Designing a nanobody against a UPF0758 domain-containing protein

A tyrosine stands out on the helical surface of this target, a UPF0758 domain-containing protein from unclassified Planctomycetota. Every structure and binding outcome here is computed, not measured.

Target sequence: MKKDYKHPGGKLRRLGPSCCTDKELLAIIINSGTKNLTAEQIAEKLLDKFGMVYNFAGKMLKELMEVEGIGAVKATQIAAIFELTKRIIRHIESQ

Starting nanobody: DVQLVESGGGLVQPGGSLRLSCAASESRFLRYIIAWYRQGPGEQRELVAVIARGDRTNYADSVKGRFTISRDNAKNMVYLLMSNLRPEDTAVYYCNRFFYDPWGQGTQVTVSS

In silico complex, binder last:
């Protein structure tokens, strides 16, 4: 019996988040593709436009939505994660 | 509130060097993750270099080996030493806390041949 292709969500659950690439983590966060693009393809377009994930910090929702496949919901999810990351960094700085 | 003020920009020839300065308004600056960013004409603002607690540093691939970020804790200063400058390094350079939204005016660096 052949096993189904493993998706980034499955990889994370089996091997842990540290084994995932930035693209795979982004694909998990945005959760779904569109009619024409998979979540991984959309994640790749994000990385192509903005480069490394740390360049996403401070991007406006409008800028994120310029990427094909990123609508208001996906842009909101991305912005929320980077805001949480900022709060963690600020907490660490206050220690 | 910490205020960070950039200075030291200017016009320089290709291959030249320039040191940018970032002055902090308070001594707790030592705990902050401080970064230099740049924004070229018509380009997205990009991270150039980061200095974290314990003086751990990280650099964008485009500047590795040419730029050095450092910190003088006694003076509440962060520096960016830029060597072997190229026309593509032309940008407004900003010093800020990592992931901090308010931005200063920056300091212009122009590398012209």
């Amino acid at each position: 019996m052949k096993k189904d292709y493993k998706h980034p969500g499955g990889k994370l659950r089996r091997l842990g988040p540290s084994c995932c690439t930035d693209k795979e983590l982004l694909a998990i966060i945005i959760n779904s593709g569109t009619k024409n693009l998979t979540a991984e393809q959309i994640a790749e377009k994000l990385l192509d436009k903005f480069g490394m994930v740390y360049n996403f910090a401070g991007k406006m929702l409008k800028e994120l939505m310029e990427v094909e496949g990123i609508g208001a919901v996906k842009a909101t999810q991305i912005a929320a994660i980077f805001e949480l990351t900022k709060r963690i960094i600020r907490h660490i700085e206050s220690q | 509130d910490v205020q960070l003020v950039e200075s030291g920009g200017g016009l320089v020839q290709p291959g030249g060097s320039l040191r940018l300065s970032c002055a902090a308004s308070e001594s707790r600056f030592l705990r902050y993750i401080i970064a230099w960013y740049r924004q070229g004409p018509g380009e997205q603002r990009e991270l150039v270099a980061v200095i974290a607690r314990g003086d751990r540093t990280n650099y964008a691939d485009s500047v590795k080996g040419r730029f050095t970020i450092s910190r003088d804790n006694a003076k509440n200063m962060v520096y960016l030493l830029m060597s072997n400058l190229r026309p593509e390094d032309t940008a407004v350079y900003y010093c800020n806390r990592f992931f901090y939204d308010p931005w200063g005016q920056g300091t212009q660096v122009t590398v012209s041949s």

Numbering is sequential along each chain, not an antibody scheme. All substitutions are in the binder, and each mutant is made from, and compared with, the best design so far.

1. In CDR1, Tyr32 rests against target Glu93; in CDR3, Asp101 forms a salt bridge with target Lys86. Do p.Tyr32Leu and p.Asp101Tyr improve predicted recognition? Yes, and both are carried forward. Leu32 still meets Glu93, while Tyr101 hydrogen-bonds to Lys86 and lies against it and target Ala57 and Gly58. The broader contact may help, but framework contacts also rearrange, so the cause is uncertain.

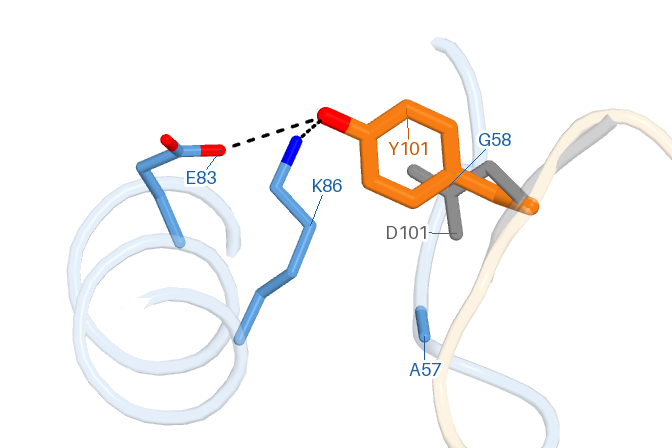
Position 101 in p.Asp101Tyr near target Ala57, Gly58 and Lys86, with the old side chain gray, the new one orange and target residues blue. Here and below, any dashes link polar atoms that lie close in one sampled model; the description keeps to bonds found in a majority of the models.

2. Leu32 touches target Glu93. CDR3's Arg97 bridges to that glutamate beside target Arg90, and Phe98 contacts target Ile89 and hydrogen-bonds through its backbone to Arg90. Would a mutant with p.Leu32Met, p.Arg97Lys and p.Phe98Tyr beat the best design so far? Probably not; it is predicted to fall far short. No reliable binding arrangement emerges. Lysine keeps the charge but lacks arginine's flat, branched tip, which may matter here.

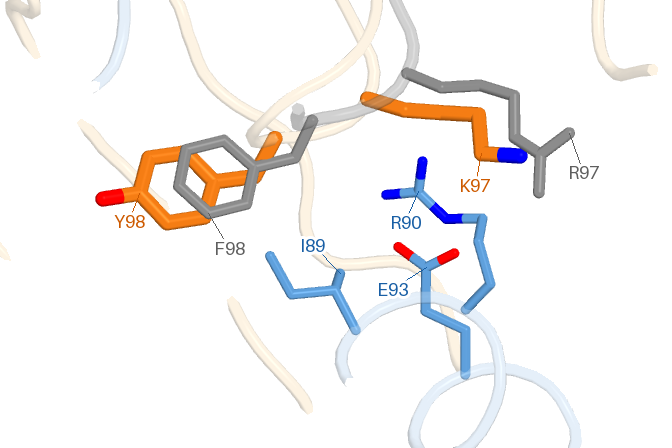
The substitutions p.Arg97Lys and p.Phe98Tyr with target Ile89, Arg90 and Glu93.

3. CDR1's Ile33 makes a backbone hydrogen bond to target Glu93. Phe98 touches target Ile89, and Phe99 nestles among target Tyr54, Ala57, Phe82, Thr85, Lys86 and Ile89. How does a mutant with p.Ile33Val, p.Phe98Gly and p.Phe99Ala bind? Far more weakly, by prediction, with no dependable placement. Removing both rings probably leaves a largely hydrophobic patch uncovered.

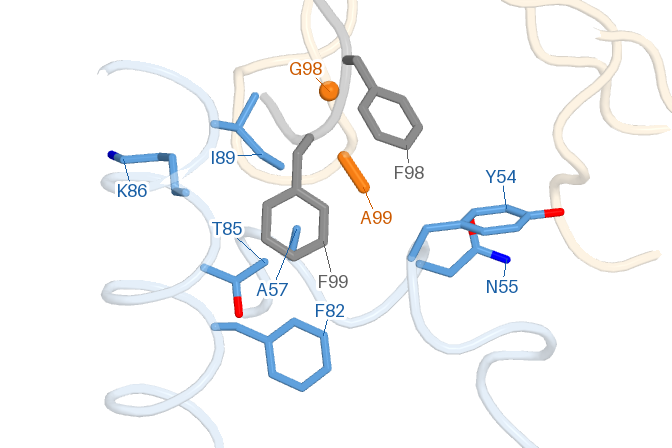
The substitutions p.Phe99Ala and p.Phe98Gly on the earlier pose, near target Tyr54, Phe82 and Ile89.

4. Phe98 and Phe99 both contact target Ile89, with Phe99 also reaching target Phe82. Is the mutant with p.Phe98Asn and p.Phe99Tyr predicted to be the better binder? No, it is predicted to be much worse, and its position is unresolved. An amide and a hydroxyl may be costly to bury against nonpolar surface.

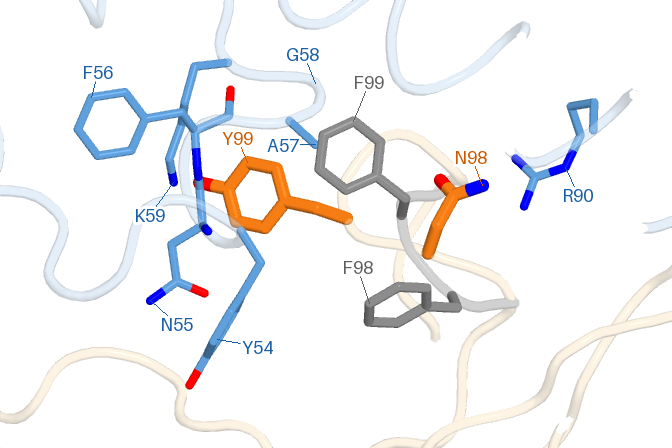
The substitutions p.Phe99Tyr and p.Phe98Asn on the earlier pose, near target Tyr54, Ala57 and Arg90.

5. Ile33 and Arg97 engage target Glu93, while CDR3's Tyr100 only grazes target Arg90. Could you check whether p.Ile33Leu, p.Arg97Lys and p.Tyr100Val give the target a stronger partner? They give a far weaker predicted partner, with no convincing complex. Lysine at 97 again falls under suspicion, though Tyr100 might also support the loop's shape.

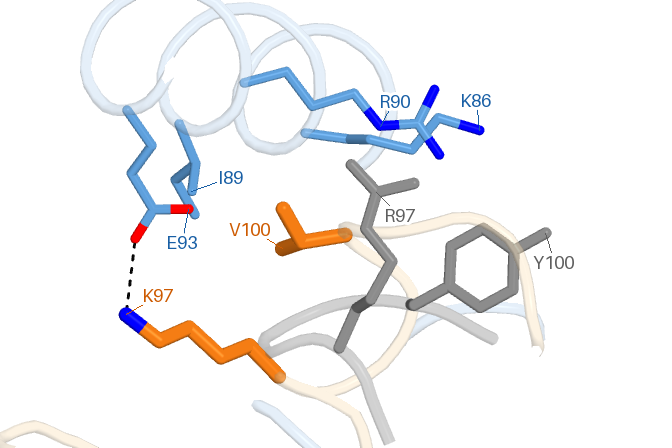
The substitutions p.Tyr100Val and p.Arg97Lys with target Lys86, Arg90 and Glu93.

6. Phe98 contacts target Ile89 and Arg90, and Tyr101 lies along target Ala57, Gly58 and Lys86. Do p.Phe98Leu and p.Tyr101Asp improve predicted recognition? Yes, and both are kept. The binder shifts: Leu98 meets target Tyr54 and retains the backbone bond to Arg90, while Asp101 restores the Lys86 salt bridge. Framework Gln44 regains its hydrogen bond to target Lys59. Leucine may fit this arrangement better, and tyrosine at 101 is evidently dispensable.

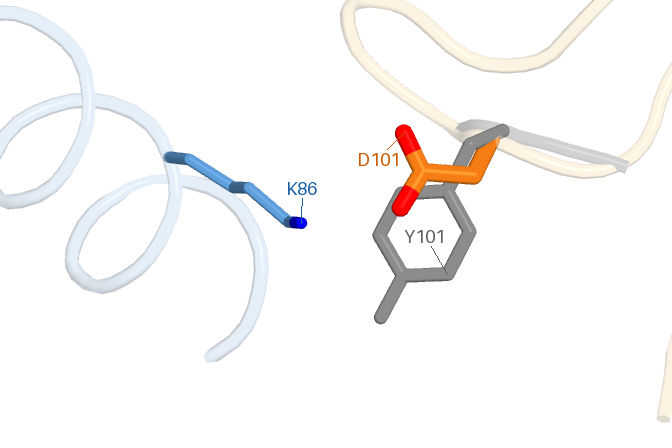
The substitution p.Tyr101Asp beside target Lys86, with the old binder laid onto the new pose.

7. Arg97 pairs with target Glu93, Tyr100 brushes target Arg90, and Asp101 pairs with target Lys86. Would a mutant with p.Arg97Asn, p.Tyr100Asp and p.Asp101Tyr come out ahead? Probably not; it is predicted to trail badly, and cannot be placed reliably. The side chains behind both salt bridges are gone. Since Tyr101 was tolerated earlier, positions 97 and 100 are likelier causes.

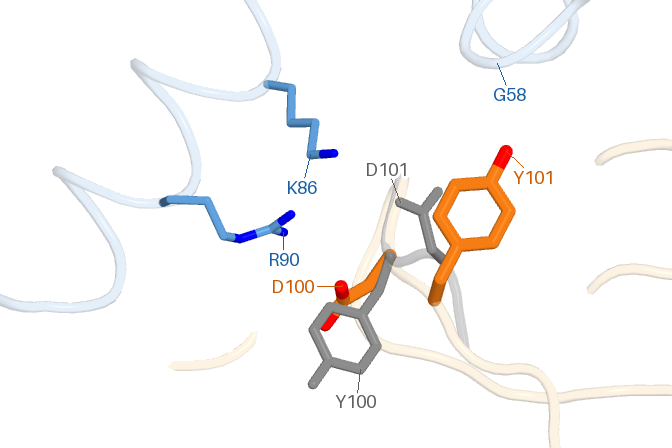
The substitutions p.Asp101Tyr and p.Tyr100Asp on the earlier pose, near target Gly58, Lys86 and Arg90.

8. CDR1's Leu30 has no lasting target contact, Ile33 bonds to target Glu93 through its backbone, and CDR2's Asn58 hydrogen-bonds to target Tyr54. How does a mutant with p.Leu30Ser, p.Ile33Phe and p.Asn58Asp bind? More tightly, by prediction, so all three stay. Phe33 keeps the backbone bond and spreads over target Ile89, Ile92 and Glu93. Asp58 keeps its hydrogen bond and also presses against Tyr54, while Ser30 makes no steady contact. The added packing may explain the gain.

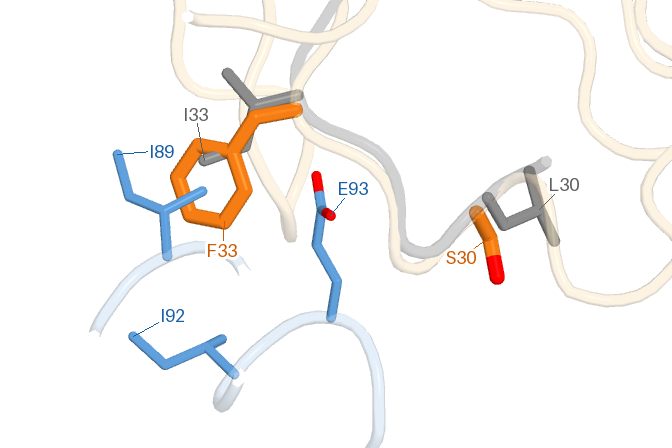
The substitutions p.Ile33Phe and p.Leu30Ser with target Ile89, Ile92 and Glu93.

9. CDR2's Arg53 leans on target Ile92 and hydrogen-bonds to its backbone; Phe99 contacts target Tyr54, Ala57, Lys86 and Ile89. Is the mutant with p.Arg53Val and p.Phe99Thr predicted to be better? No, it is predicted to be worse. Val53 scarcely reaches Ile92. Thr99 bonds to target Arg90 but keeps only Ala57 of the ring's neighbours, and Asp101's salt bridge and Gln44's hydrogen bonds disappear. New polar contacts seem a poor exchange for the ring.

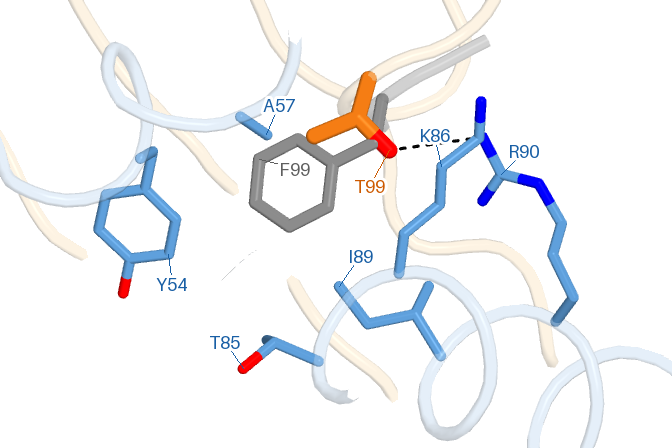
The substitution p.Phe99Thr among target Tyr54, Ala57, Ile89 and Arg90.

10. CDR1's Arg31 touches target Gln95 and bonds to its backbone, Arg97 pairs with target Glu93, and Phe99 covers the patch around target Ile89. Do p.Arg31Leu, p.Arg97Gln and p.Phe99Glu make a stronger partner? No, a far weaker one is predicted, with no trustworthy pose. Losing a charge pair while putting a carboxylate on hydrophobic surface is a plausible reason.

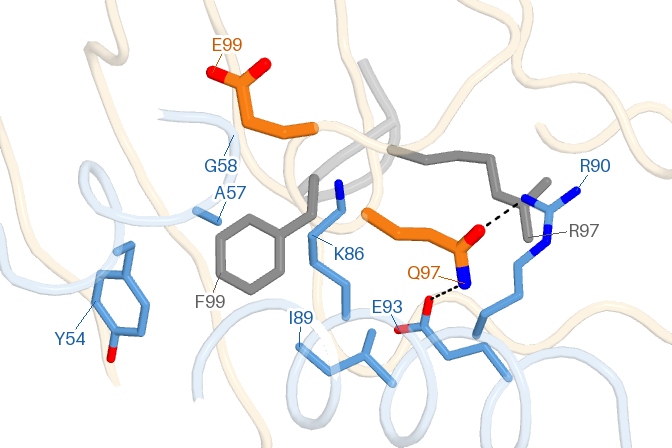
The substitutions p.Phe99Glu and p.Arg97Gln with target Tyr54, Ile89, Arg90 and Glu93.

11. Phe33 covers target Ile89, Ile92 and Glu93, and Arg53 bonds to Ile92's backbone. Do p.Phe33Ile and p.Arg53Met improve predicted recognition? No; it is about the same, and neither is adopted. Ile33 keeps only the backbone bond to Glu93 and Met53 loses steady contact, but Phe99 gains target Phe82 and Thr85. The changes may offset each other; neither old side chain appears essential.

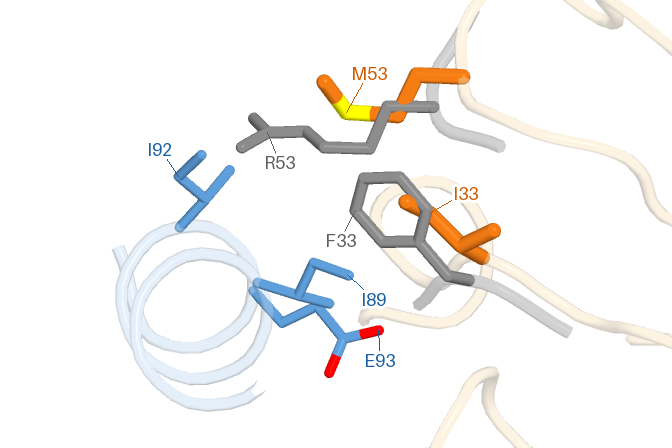
The substitutions p.Phe33Ile and p.Arg53Met with target Ile89, Ile92 and Glu93.

12. Asp58 and Leu98 both contact target Tyr54, and Asp101 pairs with target Lys86. Would a mutant with p.Asp58Tyr, p.Leu98Gly and p.Asp101Pro beat the best design so far? Probably not; it is predicted to be far behind, with no settled binding mode. Tyrosine could crowd Tyr54, glycine removes a packing side chain, and proline may distort CDR3.

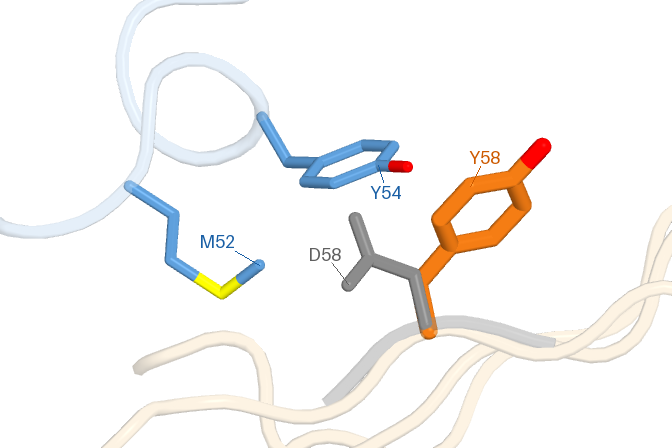
The substitution p.Asp58Tyr on the earlier pose, near target Met52 and Tyr54.

13. Arg31 holds target Gln95, while Tyr100 skims target Arg90. How does a mutant with p.Arg31Tyr and p.Tyr100Leu bind? Much more weakly, according to the prediction. Tyr31 gives up Gln95 and just brushes target Glu93, Leu100 still skims Arg90, and Asp101's salt bridge is lost. The contacts do not fully explain so large a drop; Tyr100 may help position CDR3.

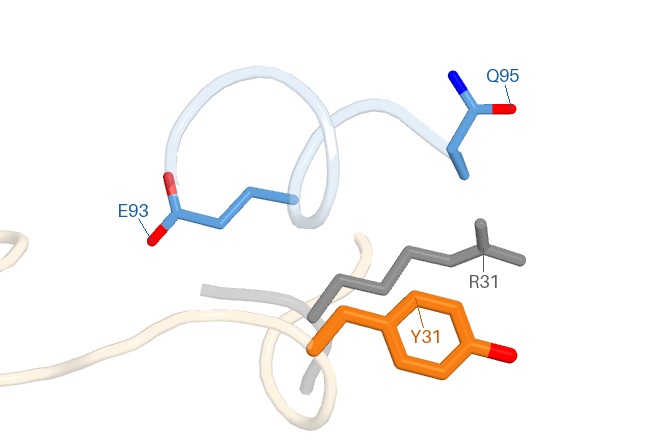
The substitution p.Arg31Tyr near target Glu93 and Gln95.

14. CDR2's Ala52 has no regular target contact, and Arg53 engages target Ile92. Is the mutant with p.Ala52Phe and p.Arg53Pro predicted to be the better binder? Yes, and both are carried forward. Phe52 settles against target Tyr54, Pro53 makes no steady contact, and Phe99 extends to target Phe82 and Thr85. Aromatic packing on Tyr54 is a likely benefit, though proline could contribute by shaping the loop.

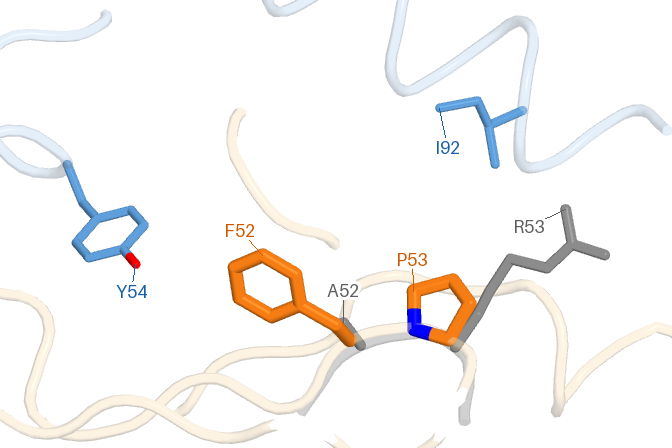
The substitutions p.Arg53Pro and p.Ala52Phe with target Tyr54 and Ile92.

15. Leu98 touches target Tyr54 and Ile89, and Phe99 reaches across to target Phe82 and Thr85. Do p.Leu98Phe and p.Phe99Gly give the target a stronger partner? No, the predicted partner is far weaker and has no credible placement. Phe98 was workable in earlier designs, so the missing ring at 99 is the likelier cause; a ring next door apparently cannot replace it.

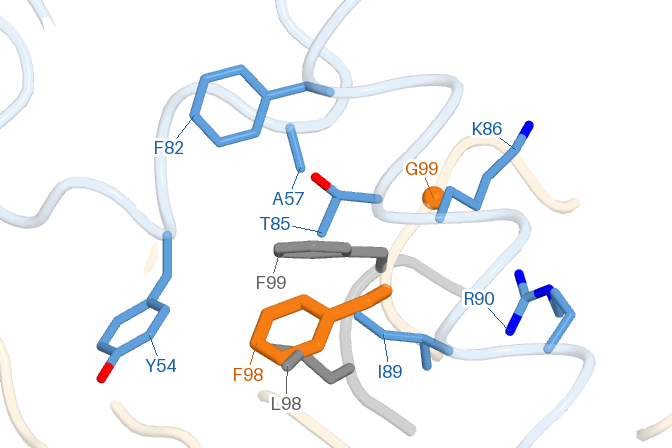
The substitutions p.Phe99Gly and p.Leu98Phe with target Tyr54, Phe82, Ile89 and Arg90.

16. Leu32 rests on target Glu93, Phe52 on target Tyr54, and Leu98 on both Tyr54 and target Ile89. Do p.Leu32Phe, p.Phe52Pro and p.Leu98Thr improve predicted recognition? No, it worsens greatly. Phe32 keeps Glu93, but Pro52 loses Tyr54 and Thr98 loses Ile89. Gln44's hydrogen bonds vanish, and binder Asp58 approaches the like charge of target Asp22. Thinner hydrophobic packing may let the binder slip.

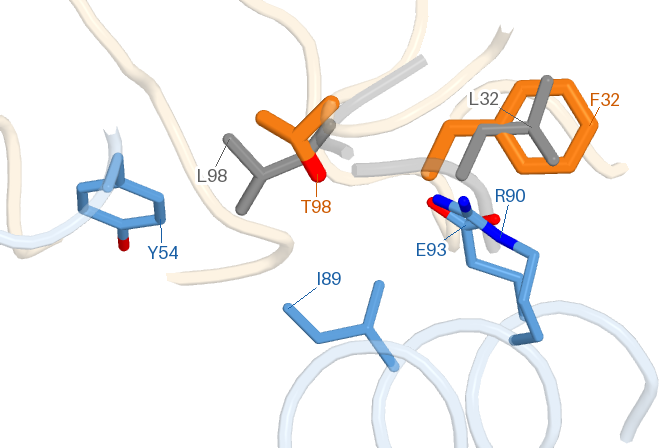
The substitutions p.Leu98Thr and p.Leu32Phe with target Tyr54, Ile89, Arg90 and Glu93.

17. Phe52 touches target Tyr54, Phe99 fills the patch beside target Phe82, and Asp101 pairs with target Lys86. Would a mutant with p.Phe52Gly, p.Phe99Arg and p.Asp101Gly come out ahead? Probably not; it is predicted to fall far short. Neither glycine holds a contact, Arg99 engages only target Ala57, and Gln44's hydrogen bonds are lost. Arginine probably suits a nonpolar patch bordered by positive charges poorly.

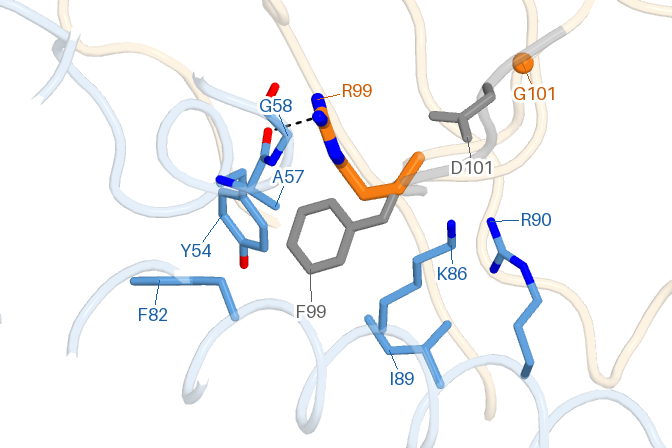
The substitutions p.Phe99Arg and p.Asp101Gly with target Ala57, Phe82, Lys86 and Arg90.

The best design overall is mutant 14, predicted to bind far better than the start through a confidently modelled interface. It carries p.Leu30Ser, p.Tyr32Leu, p.Ile33Phe, p.Ala52Phe, p.Arg53Pro, p.Asn58Asp and p.Phe98Leu.

Final sequence: DVQLVESGGGLVQPGGSLRLSCAASESRFSRLFIAWYRQGPGEQRELVAVIFPGDRTDYADSVKGRFTISRDNAKNMVYLLMSNLRPEDTAVYYCNRLFYDPWGQGTQVTVSS

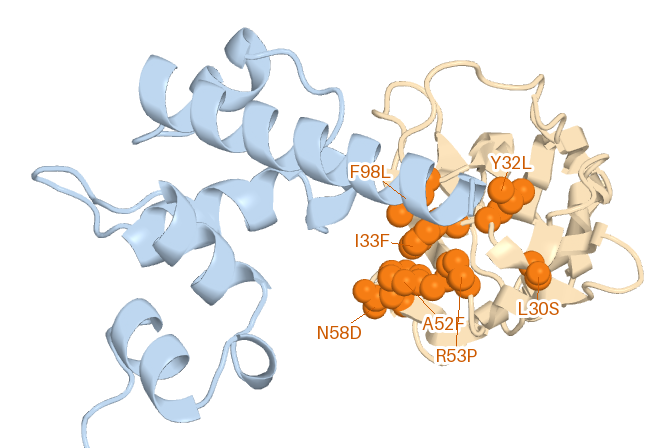
The whole final complex, with the target pale blue, the binder pale orange and side chains that differ from the start as orange spheres.

The predictions favor hydrophobic cover for target Tyr54 and Ile89, although no substitution was tested alone. Binder Phe99 is central, reaching both of these and target Ala57, Phe82, Thr85 and Lys86. Leucine suits 98, phenylalanine at 52 adds contact with Tyr54, and Asp58 hydrogen-bonds to it. Phenylalanine at 33 covers target Ile89 and Ile92, though isoleucine is tolerated alongside Met53.

Around this core, the predictions favor Arg97 opposite target Glu93, Asp101 opposite target Lys86, and Arg31 by the target's C-terminus. Backbone bonds from binder positions 33 and 98 and framework contacts from Gln44 and Leu47 complete the interface, while 53 needs no direct contact. They argue against small, polar or charged residues at 99, glycine or polar residues at 98, and replacing Arg31, Arg97 or even the lightly engaged Tyr100.